# Fitting a minibinder to a basic and hydrophobic surface of LolA

This site on LolA, the outer membrane lipoprotein carrier protein from Bacteroides, poses a mixed chemical problem. Lysines and arginines, which are costly to take out of water, share the surface with hydrophobic side chains, and they are spread over strands, helices and loops. A 78-residue minibinder has to accommodate all of this with one small fold.

Target sequence: MKRWLVCLSVFLLACTTFMWAQGAGMTQVMKKYRSVHTLTASVVRIKHNVAFAEDARLDGKLYFKAPGRMCMRFEGDKDMLLMEGNEFTMVESGRKSVAKGQTQAQFESLVEVFKQMVLGMDISVSPEELAEVKMEEKDGLCTLTVTPRVDGGNKVRRRLLFSSFVLTVDLQKGECKSLQMNERGQNYTRYDFSGFMLDAHVPDTAFQLP

Starting binder sequence: MEQKVLKTFFVKDDDQYLFIELLQHPDSKNTIDVKIYTVSEEVKEPFEGQMPVFRQAGSKEEVKDILKDEFGVDLSEI

Backbone model:
Amino acid sequence: MKRWLVCLSVFLLACTTFMWAQGAGMTQVMKKYRSVHTLTASVVRIKHNVAFAEDARLDGKLYFKAPGRMCMRFEGDKDMLLMEGNEFTMVESGRKSVAKGQTQAQFESLVEVFKQMVLGMDISVSPEELAEVKMEEKDGLCTLTVTPRVDGGNKVRRRLLFSSFVLTVDLQKGECKSLQMNERGQNYTRYDFSGFMLDAHVPDTAFQLP
Amino acid sequence: MEQKVLKTFFVKDDDQYLFIELLQHPDSKNTIDVKIYTVSEEVKEPFEGQMPVFRQAGSKEEVKDILKDEFGVDLSEI
Repeated sequence: MKRWLVCLSVFLLACTTFMWAQGAGMTQVMKKYRSVHTLTASVVRIKHNVAFAEDARLDGKLYFKAPGRMCMRFEGDKDMLLMEGNEFTMVESGRKSVAKGQTQAQFESLVEVFKQMVLGMDISVSPEELAEVKMEEKDGLCTLTVTPRVDGGNKVRRRLLFSSFVLTVDLQKGECKSLQMNERGQNYTRYDFSGFMLDAHVPDTAFQLP
Repeated sequence: MEQKVLKTFFVKDDDQYLFIELLQHPDSKNTIDVKIYTVSEEVKEPFEGQMPVFRQAGSKEEVKDILKDEFGVDLSEI
């Protein structure tokens, strides 16, 4: 009996299955979202600053409408993060600002990574051309650490609004769990997501600035 | 309602011009908001709706450290 041939075949099948399993989780997430035209979710914004004893927390909602409209609106209607095409607007305590230059490029890098690596959308530019992306799968989570590439010297890098972005995907639920935007040092803003509703109705008014 | 502006600086650093604004954080007496804008030599102020680089500090000493270490700006020279 040539049991070694059977053992080799089982080993090769197991290796193939293992490689599929390591990539299959994100592939299943991408399949889930590739055809989604609209979605909503609950979001909690957490601002962490080492100068404060406690984090600042604010509840809100995420709205997405394909192909390129996304926003988060928060209770009180004085805080919002809006993306329309390549234009990124932030509203903080009722004060509006629009990302330009390197800050716009940082947001663009994050969005393009998210579109391709989480939503499974086709994009014209490889995410690796826009950012360094480190992917790690562990304990049913996939963590994407996105460090936007920067043209220029050390002064340009030091003057960026963010140092990196961390996307965490729950592979068992097939849902984006969080987005953390790291500043230089130990400060960050994190968005924790829950209650995803695919193909939910999203009115155009969800994307109007307050 | 506008935040209280504590101090502003216009700084030339190599081929860049910075407008730096220190503001009192509205919810904490001991917190200083630091806004840094890249501006032109001619106008010297940010345009309406320009997004700053934003930092926060718990003291004036921390502001000085942030500006010196991250931006190459020394307050004692301004």

All structures and outcomes here are computed rather than measured, so real binding may differ. Each design makes one change to the best design so far.

## E70→Y

The predicted effect of E70→Y on binding is strongly positive. The starting binder cannot be placed reliably on LolA, whereas this one settles, with Y70 in its helix lying against target R159 and making a backbone hydrogen bond to it. An aromatic ring plausibly offers the long arginine side chain a broad surface to rest on. The change is carried forward.

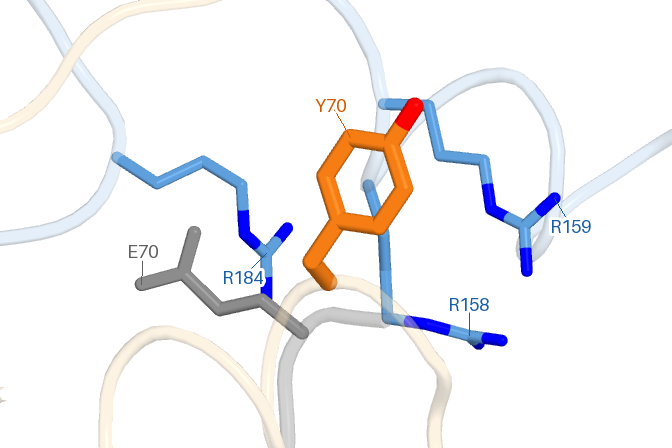
E70→Y near target R158, R159 and R184, with the old side chain gray, the new one orange and target residues blue. Throughout, dashed lines are the polar contacts of just the one model drawn; some don't hold up in repeat predictions, and the text doesn't count them.

## M51→F

Modelling places M51→F far below the best design so far. In a binder loop, M51 fits against target S97, V98 and A99, and its main chain hydrogen-bonds to that of V98. With phenylalanine the binder has no dependable placement, perhaps because a rigid ring cannot follow the surface as methionine does.

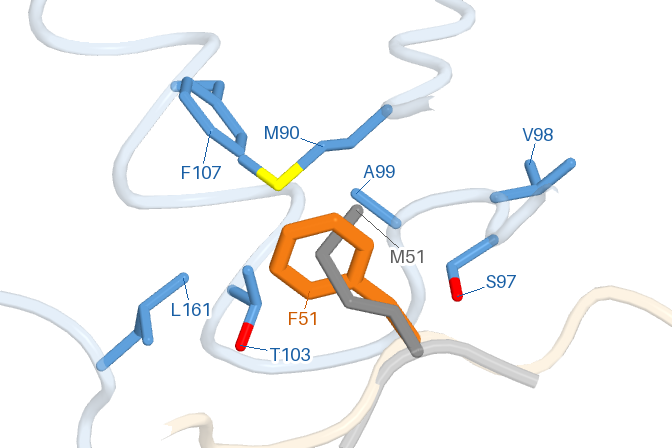
M51→F among target M90, S97, V98, A99 and L161.

## V53→Y

Compared with the best design so far, V53→Y is predicted to reduce affinity sharply. V53, on the binder's fourth strand, makes a hydrophobic contact with target L161. Tyrosine leaves the docking uncertain, and its size and polar tip may both suit this spot poorly.

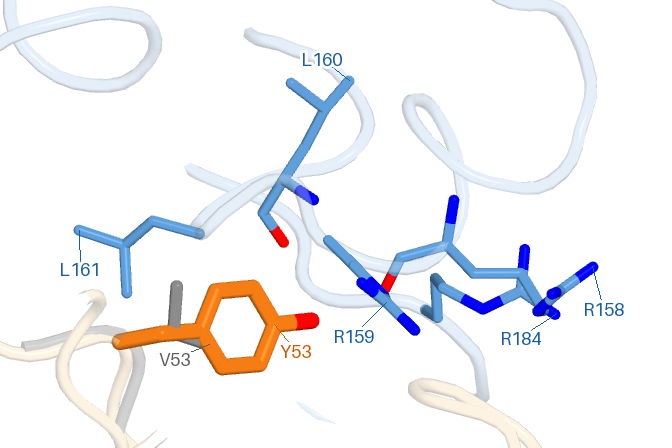
V53→Y laid onto the earlier design's pose, beside target R158, R159, L160, L161 and R184.

## D69→R

If D69→R is introduced, binding is expected to weaken greatly. D69, in the binder's helix, forms a salt bridge with target R184 and a backbone hydrogen bond to target R158. The variant gives no convincing complex, probably because it brings a positive charge up to two arginines.

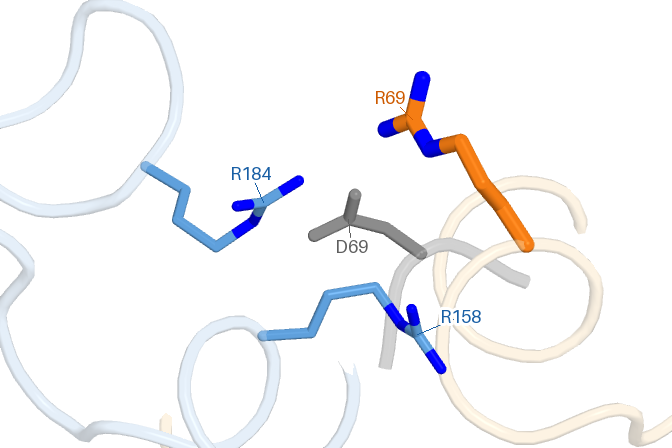
D69→R laid onto the earlier design's pose, with target R158 and R184.

## Q56→L

When it comes to Q56→L, predicted binding gets much worse. Q56, on the binder's fourth strand, rests against target F52. Leucine might seem a natural partner for that ring, yet the binder loses its defined position. The old contact alone does not explain why.

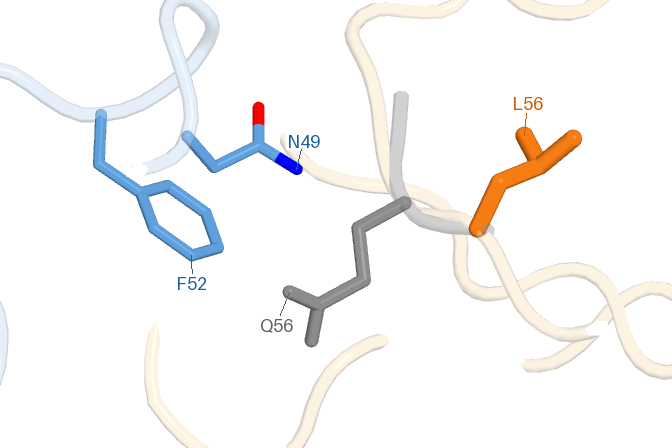
Q56→L laid onto the earlier design's pose, with target N49 and F52.

## D69→Q

The computed effect of D69→Q is strongly negative. Glutamine can hydrogen-bond but cannot replace the aspartate's salt bridge to target R184, and no reliable arrangement emerges. Since neutral and positive replacements both fare badly, the negative charge itself probably matters.

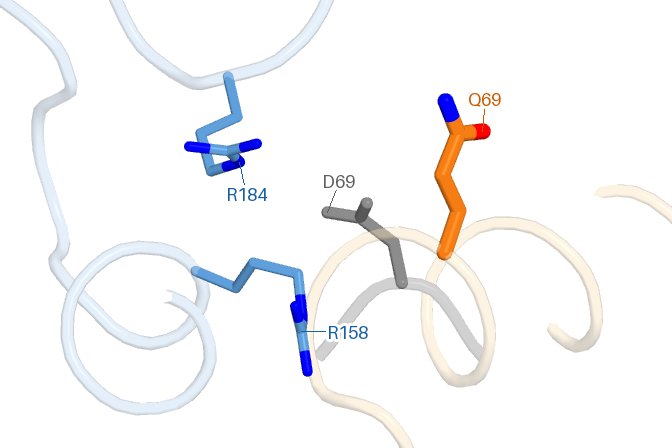
D69→Q beside target R158 and R184.

## F47→E

The prediction puts F47→E above the best design so far. In a binder loop, F47 leans on target K100, and glutamate turns that contact into a salt bridge. Pairing with the lysine's charge appears more useful here than covering its side chain. E47 is kept along with Y70.

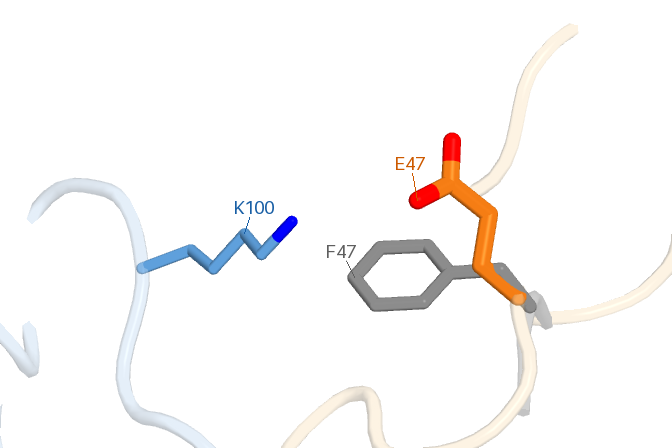
F47→E beside target K100.

## F71→D

Relative to the best design so far, F71→D is predicted to lower affinity severely. F71, in the binder's helix, only grazes target R158 and R159. Aspartate gains a salt bridge to target K155, but the backbone hydrogen bonds from binder D69 and Y70 to those arginines disappear. The phenylalanine may serve mainly to hold the helix in position.

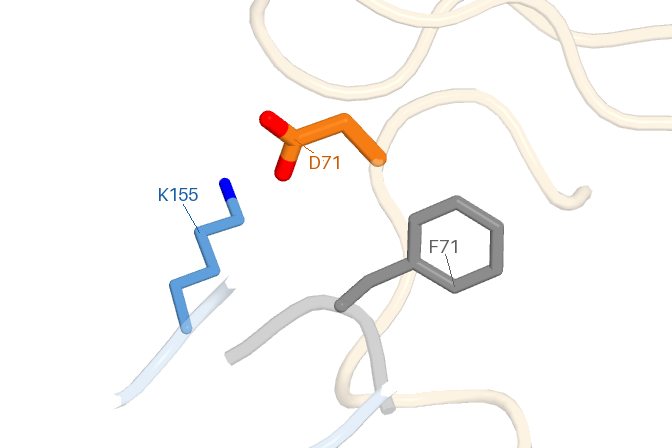
F71→D near target K155, with the old binder laid onto the new pose.

## T31→I

With T31→I in the binder, binding is expected to improve. The loop threonine already touches target F52, and isoleucine keeps that contact while reaching target A51 as well. It retains threonine's branched shape but is larger and wholly nonpolar, which likely suits this small hydrophobic patch. I31 joins E47 and Y70.

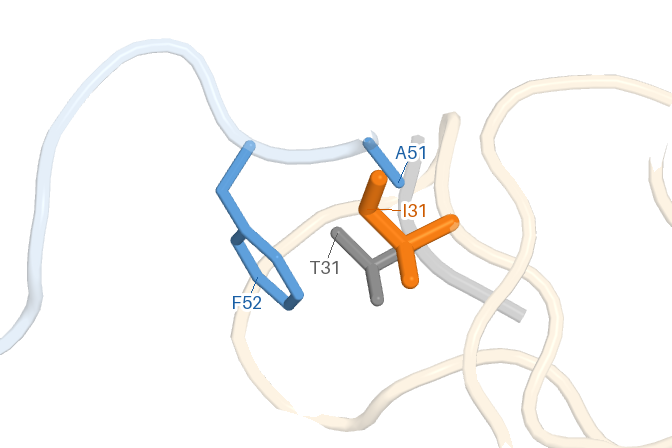
T31→I beside target A51 and F52.

## Y70→W

As for Y70→W, modelled binding gets worse. Tryptophan preserves both the packing and the backbone hydrogen bond with target R159, while binder D69 stops packing against target R184. The larger ring may sit less comfortably, but so small a difference in contacts does not clearly explain the decline.

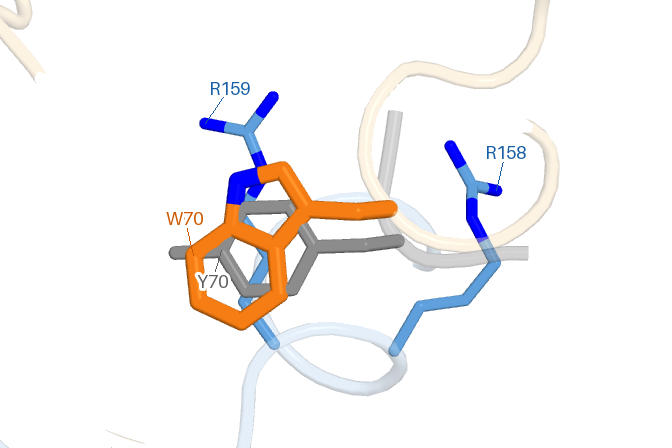
Y70→W beside target R158 and R159.

## M51→F alongside E47 and I31

The predicted effect of M51→F in this background is strongly negative. This time the complex can be interpreted: phenylalanine keeps methionine's packing against target M90, S97, V98 and A99 and adds L161, but the main-chain hydrogen bond to V98 is gone. Binder V53 and F54 both lose target L161, and F54 also loses target M90. The ring seems to make room for itself at its neighbours' expense.

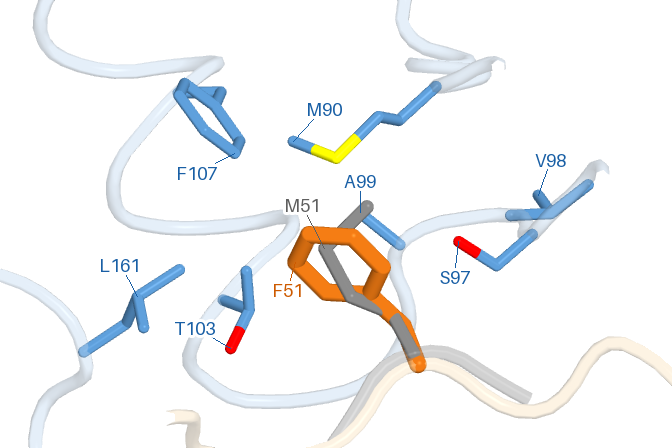
M51→F among target M90, S97, V98, A99, T103, F107 and L161.

## F54→W

Modelling places F54→W about level with the best design so far. Either ring, projecting from the binder's fourth strand, covers target M90 and L161. Binder R55 loses its packing against target L161, as does binder D69 against target R184, at no evident net cost. The larger aromatic appears tolerated without adding anything, so F54 stays.

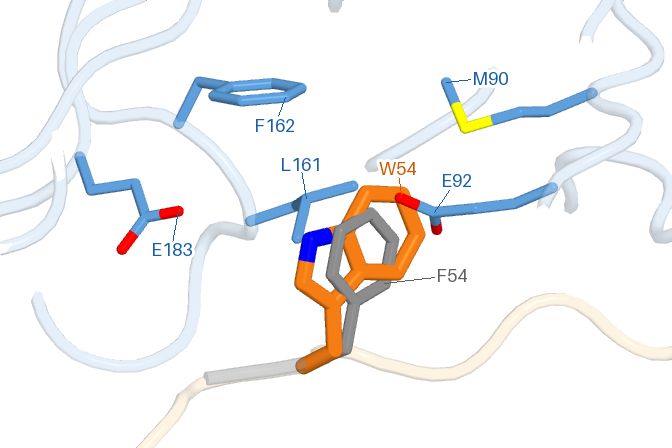
F54→W among target M90, E92, L161, F162 and E183.

## E21→K

Compared with the best design so far, E21→K is predicted to roughly preserve affinity. Neither side chain, on the binder's second strand, makes a lasting contact with LolA, which probably explains why reversing the charge matters so little. Binder D69 again loses its packing against target R184. The change is not kept.

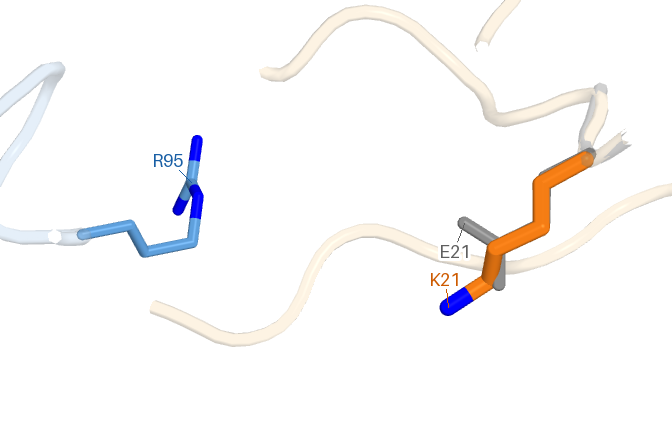
E21→K shown with target R95.

## V53→E

If V53→E is introduced, binding is expected to fall off steeply. Valine's hydrophobic contact with target L161 gives way to a complex that cannot be modelled with confidence. Burying a carboxylate against leucine is costly, and together with the tyrosine result this suggests a need for a small nonpolar residue.

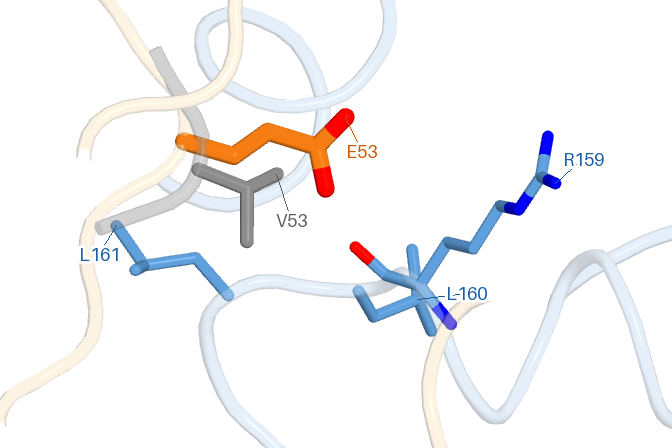
V53→E beside target R159, L160 and L161.

## D13→L

When it comes to D13→L, predicted binding gets worse. D13, on the binder's first strand, forms salt bridges with target K155 and R159, whereas leucine merely brushes R159. Binder D14 picks up a salt bridge to that arginine, but apparently cannot make up for an acid that serves two charges at once.

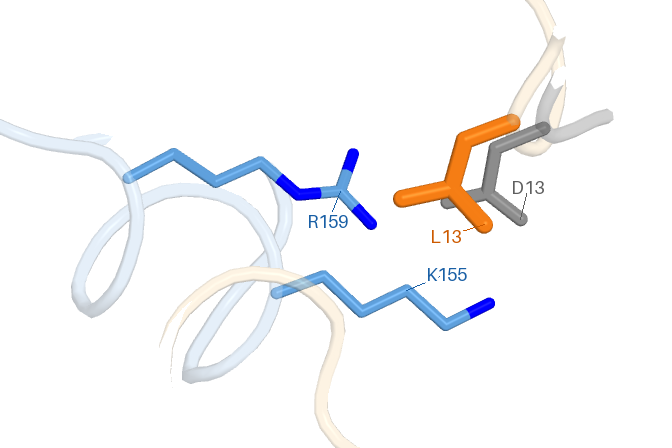
D13→L beside target K155 and R159.

## Y70→D

The computed effect of Y70→D is strongly negative. Aspartate leaves target R159 to lie against target R184 and form a salt bridge with it. Binder F71 takes over the contacts with R159, and binder R55 gains a hydrogen bond to the backbone of target R158. Meanwhile, binder F54 comes away from target M90 and L161, and R55 no longer packs against that leucine. The new polar contacts seem poor compensation for the lost packing.

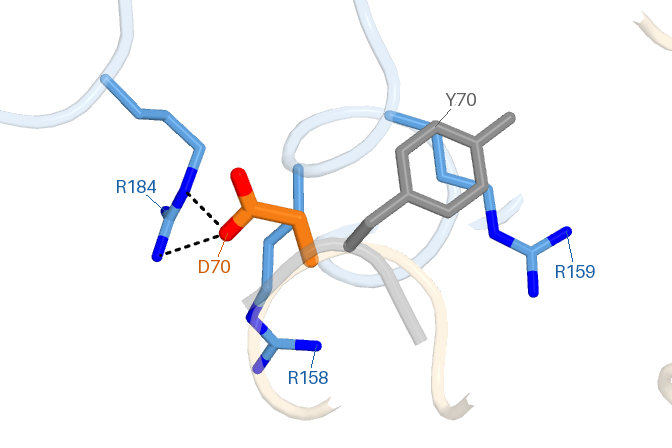
Y70→D among target R158, R159 and R184.

## M51→N

The prediction puts M51→N far below the best design so far. Methionine spans target M90, S97, V98 and A99, and with the shorter, polar asparagine the binder finds no settled position. Since phenylalanine also does badly, the site seems to need flexibility as well as hydrophobic reach.

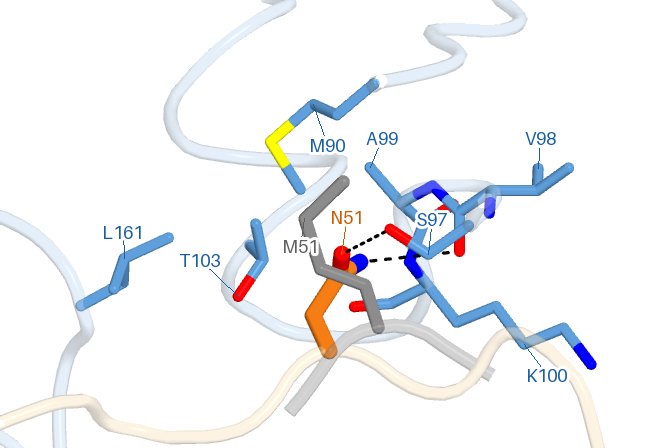
M51→N among target M90, S97, V98, A99 and K100.

## L18→F

Set against the best design so far, L18→F is predicted to leave affinity about the same. From the binder's second strand, either residue only skims target R159, and L18 is retained. Binder D69 stops packing against target R184, as in the other neutral designs, so that packing seems to count for little by itself.

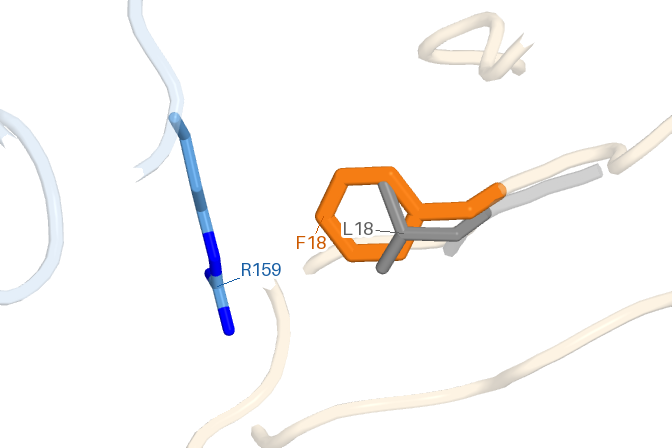
L18→F near target R159.

## The design with T31→I, F47→E and E70→Y

The best design overall carries T31→I, F47→E and E70→Y. It is predicted to bind far better than the start, and its interface is modelled with confidence.

Final binder sequence: MEQKVLKTFFVKDDDQYLFIELLQHPDSKNIIDVKIYTVSEEVKEPEEGQMPVFRQAGSKEEVKDILKDYFGVDLSEI

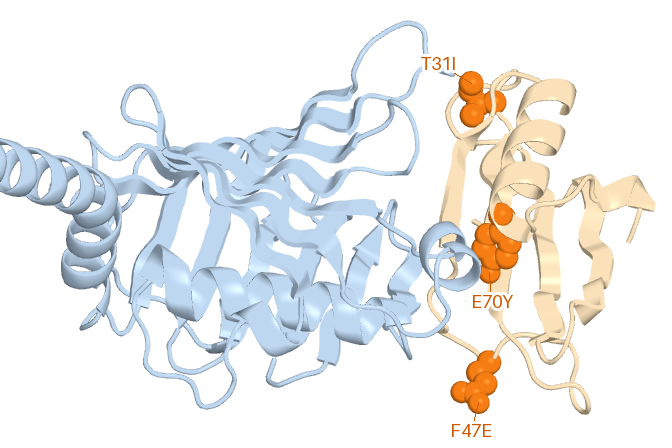
The whole final complex, with LolA pale blue, the binder pale orange and the side chains of binder I31, E47 and Y70 as orange spheres.

## What LolA wants from a binder

At the target's basic patch, the predictions favor well-placed acids beside an aromatic ring. Binder D13 pairs with target K155 and R159, binder D14 with K155, and binder D69 with target R184. Target R159 also takes a hydrogen bond from binder Q16 and lies against binder Y70, where tyrosine does better than tryptophan and far better than either acid. Glutamate is favored at binder position 47 too, although its salt bridge to target K100 is not among the final design's contacts.

On the hydrophobic surface, the predictions favor close fit. The binder does best with flexible methionine at 51, small nonpolar valine at 53 and an aromatic at 54, which together cover target M90 and L161. Binder G49 and M51 hydrogen-bond to the main chain of target V98, and binder R55 to that of target L160 and L161. Around target F52 sit binder H25, I31 and Q56, with isoleucine preferred to threonine at 31 and glutamine to leucine at 56.

The predictions argue against rings or polar replacements at binder positions 51 and 53, and against removing the acids at 13 and 69. They also discourage adding acids simply because the target patch is basic: aspartate at 70 or 71 gains a salt bridge, but disrupts other contacts and is expected to bind far more weakly.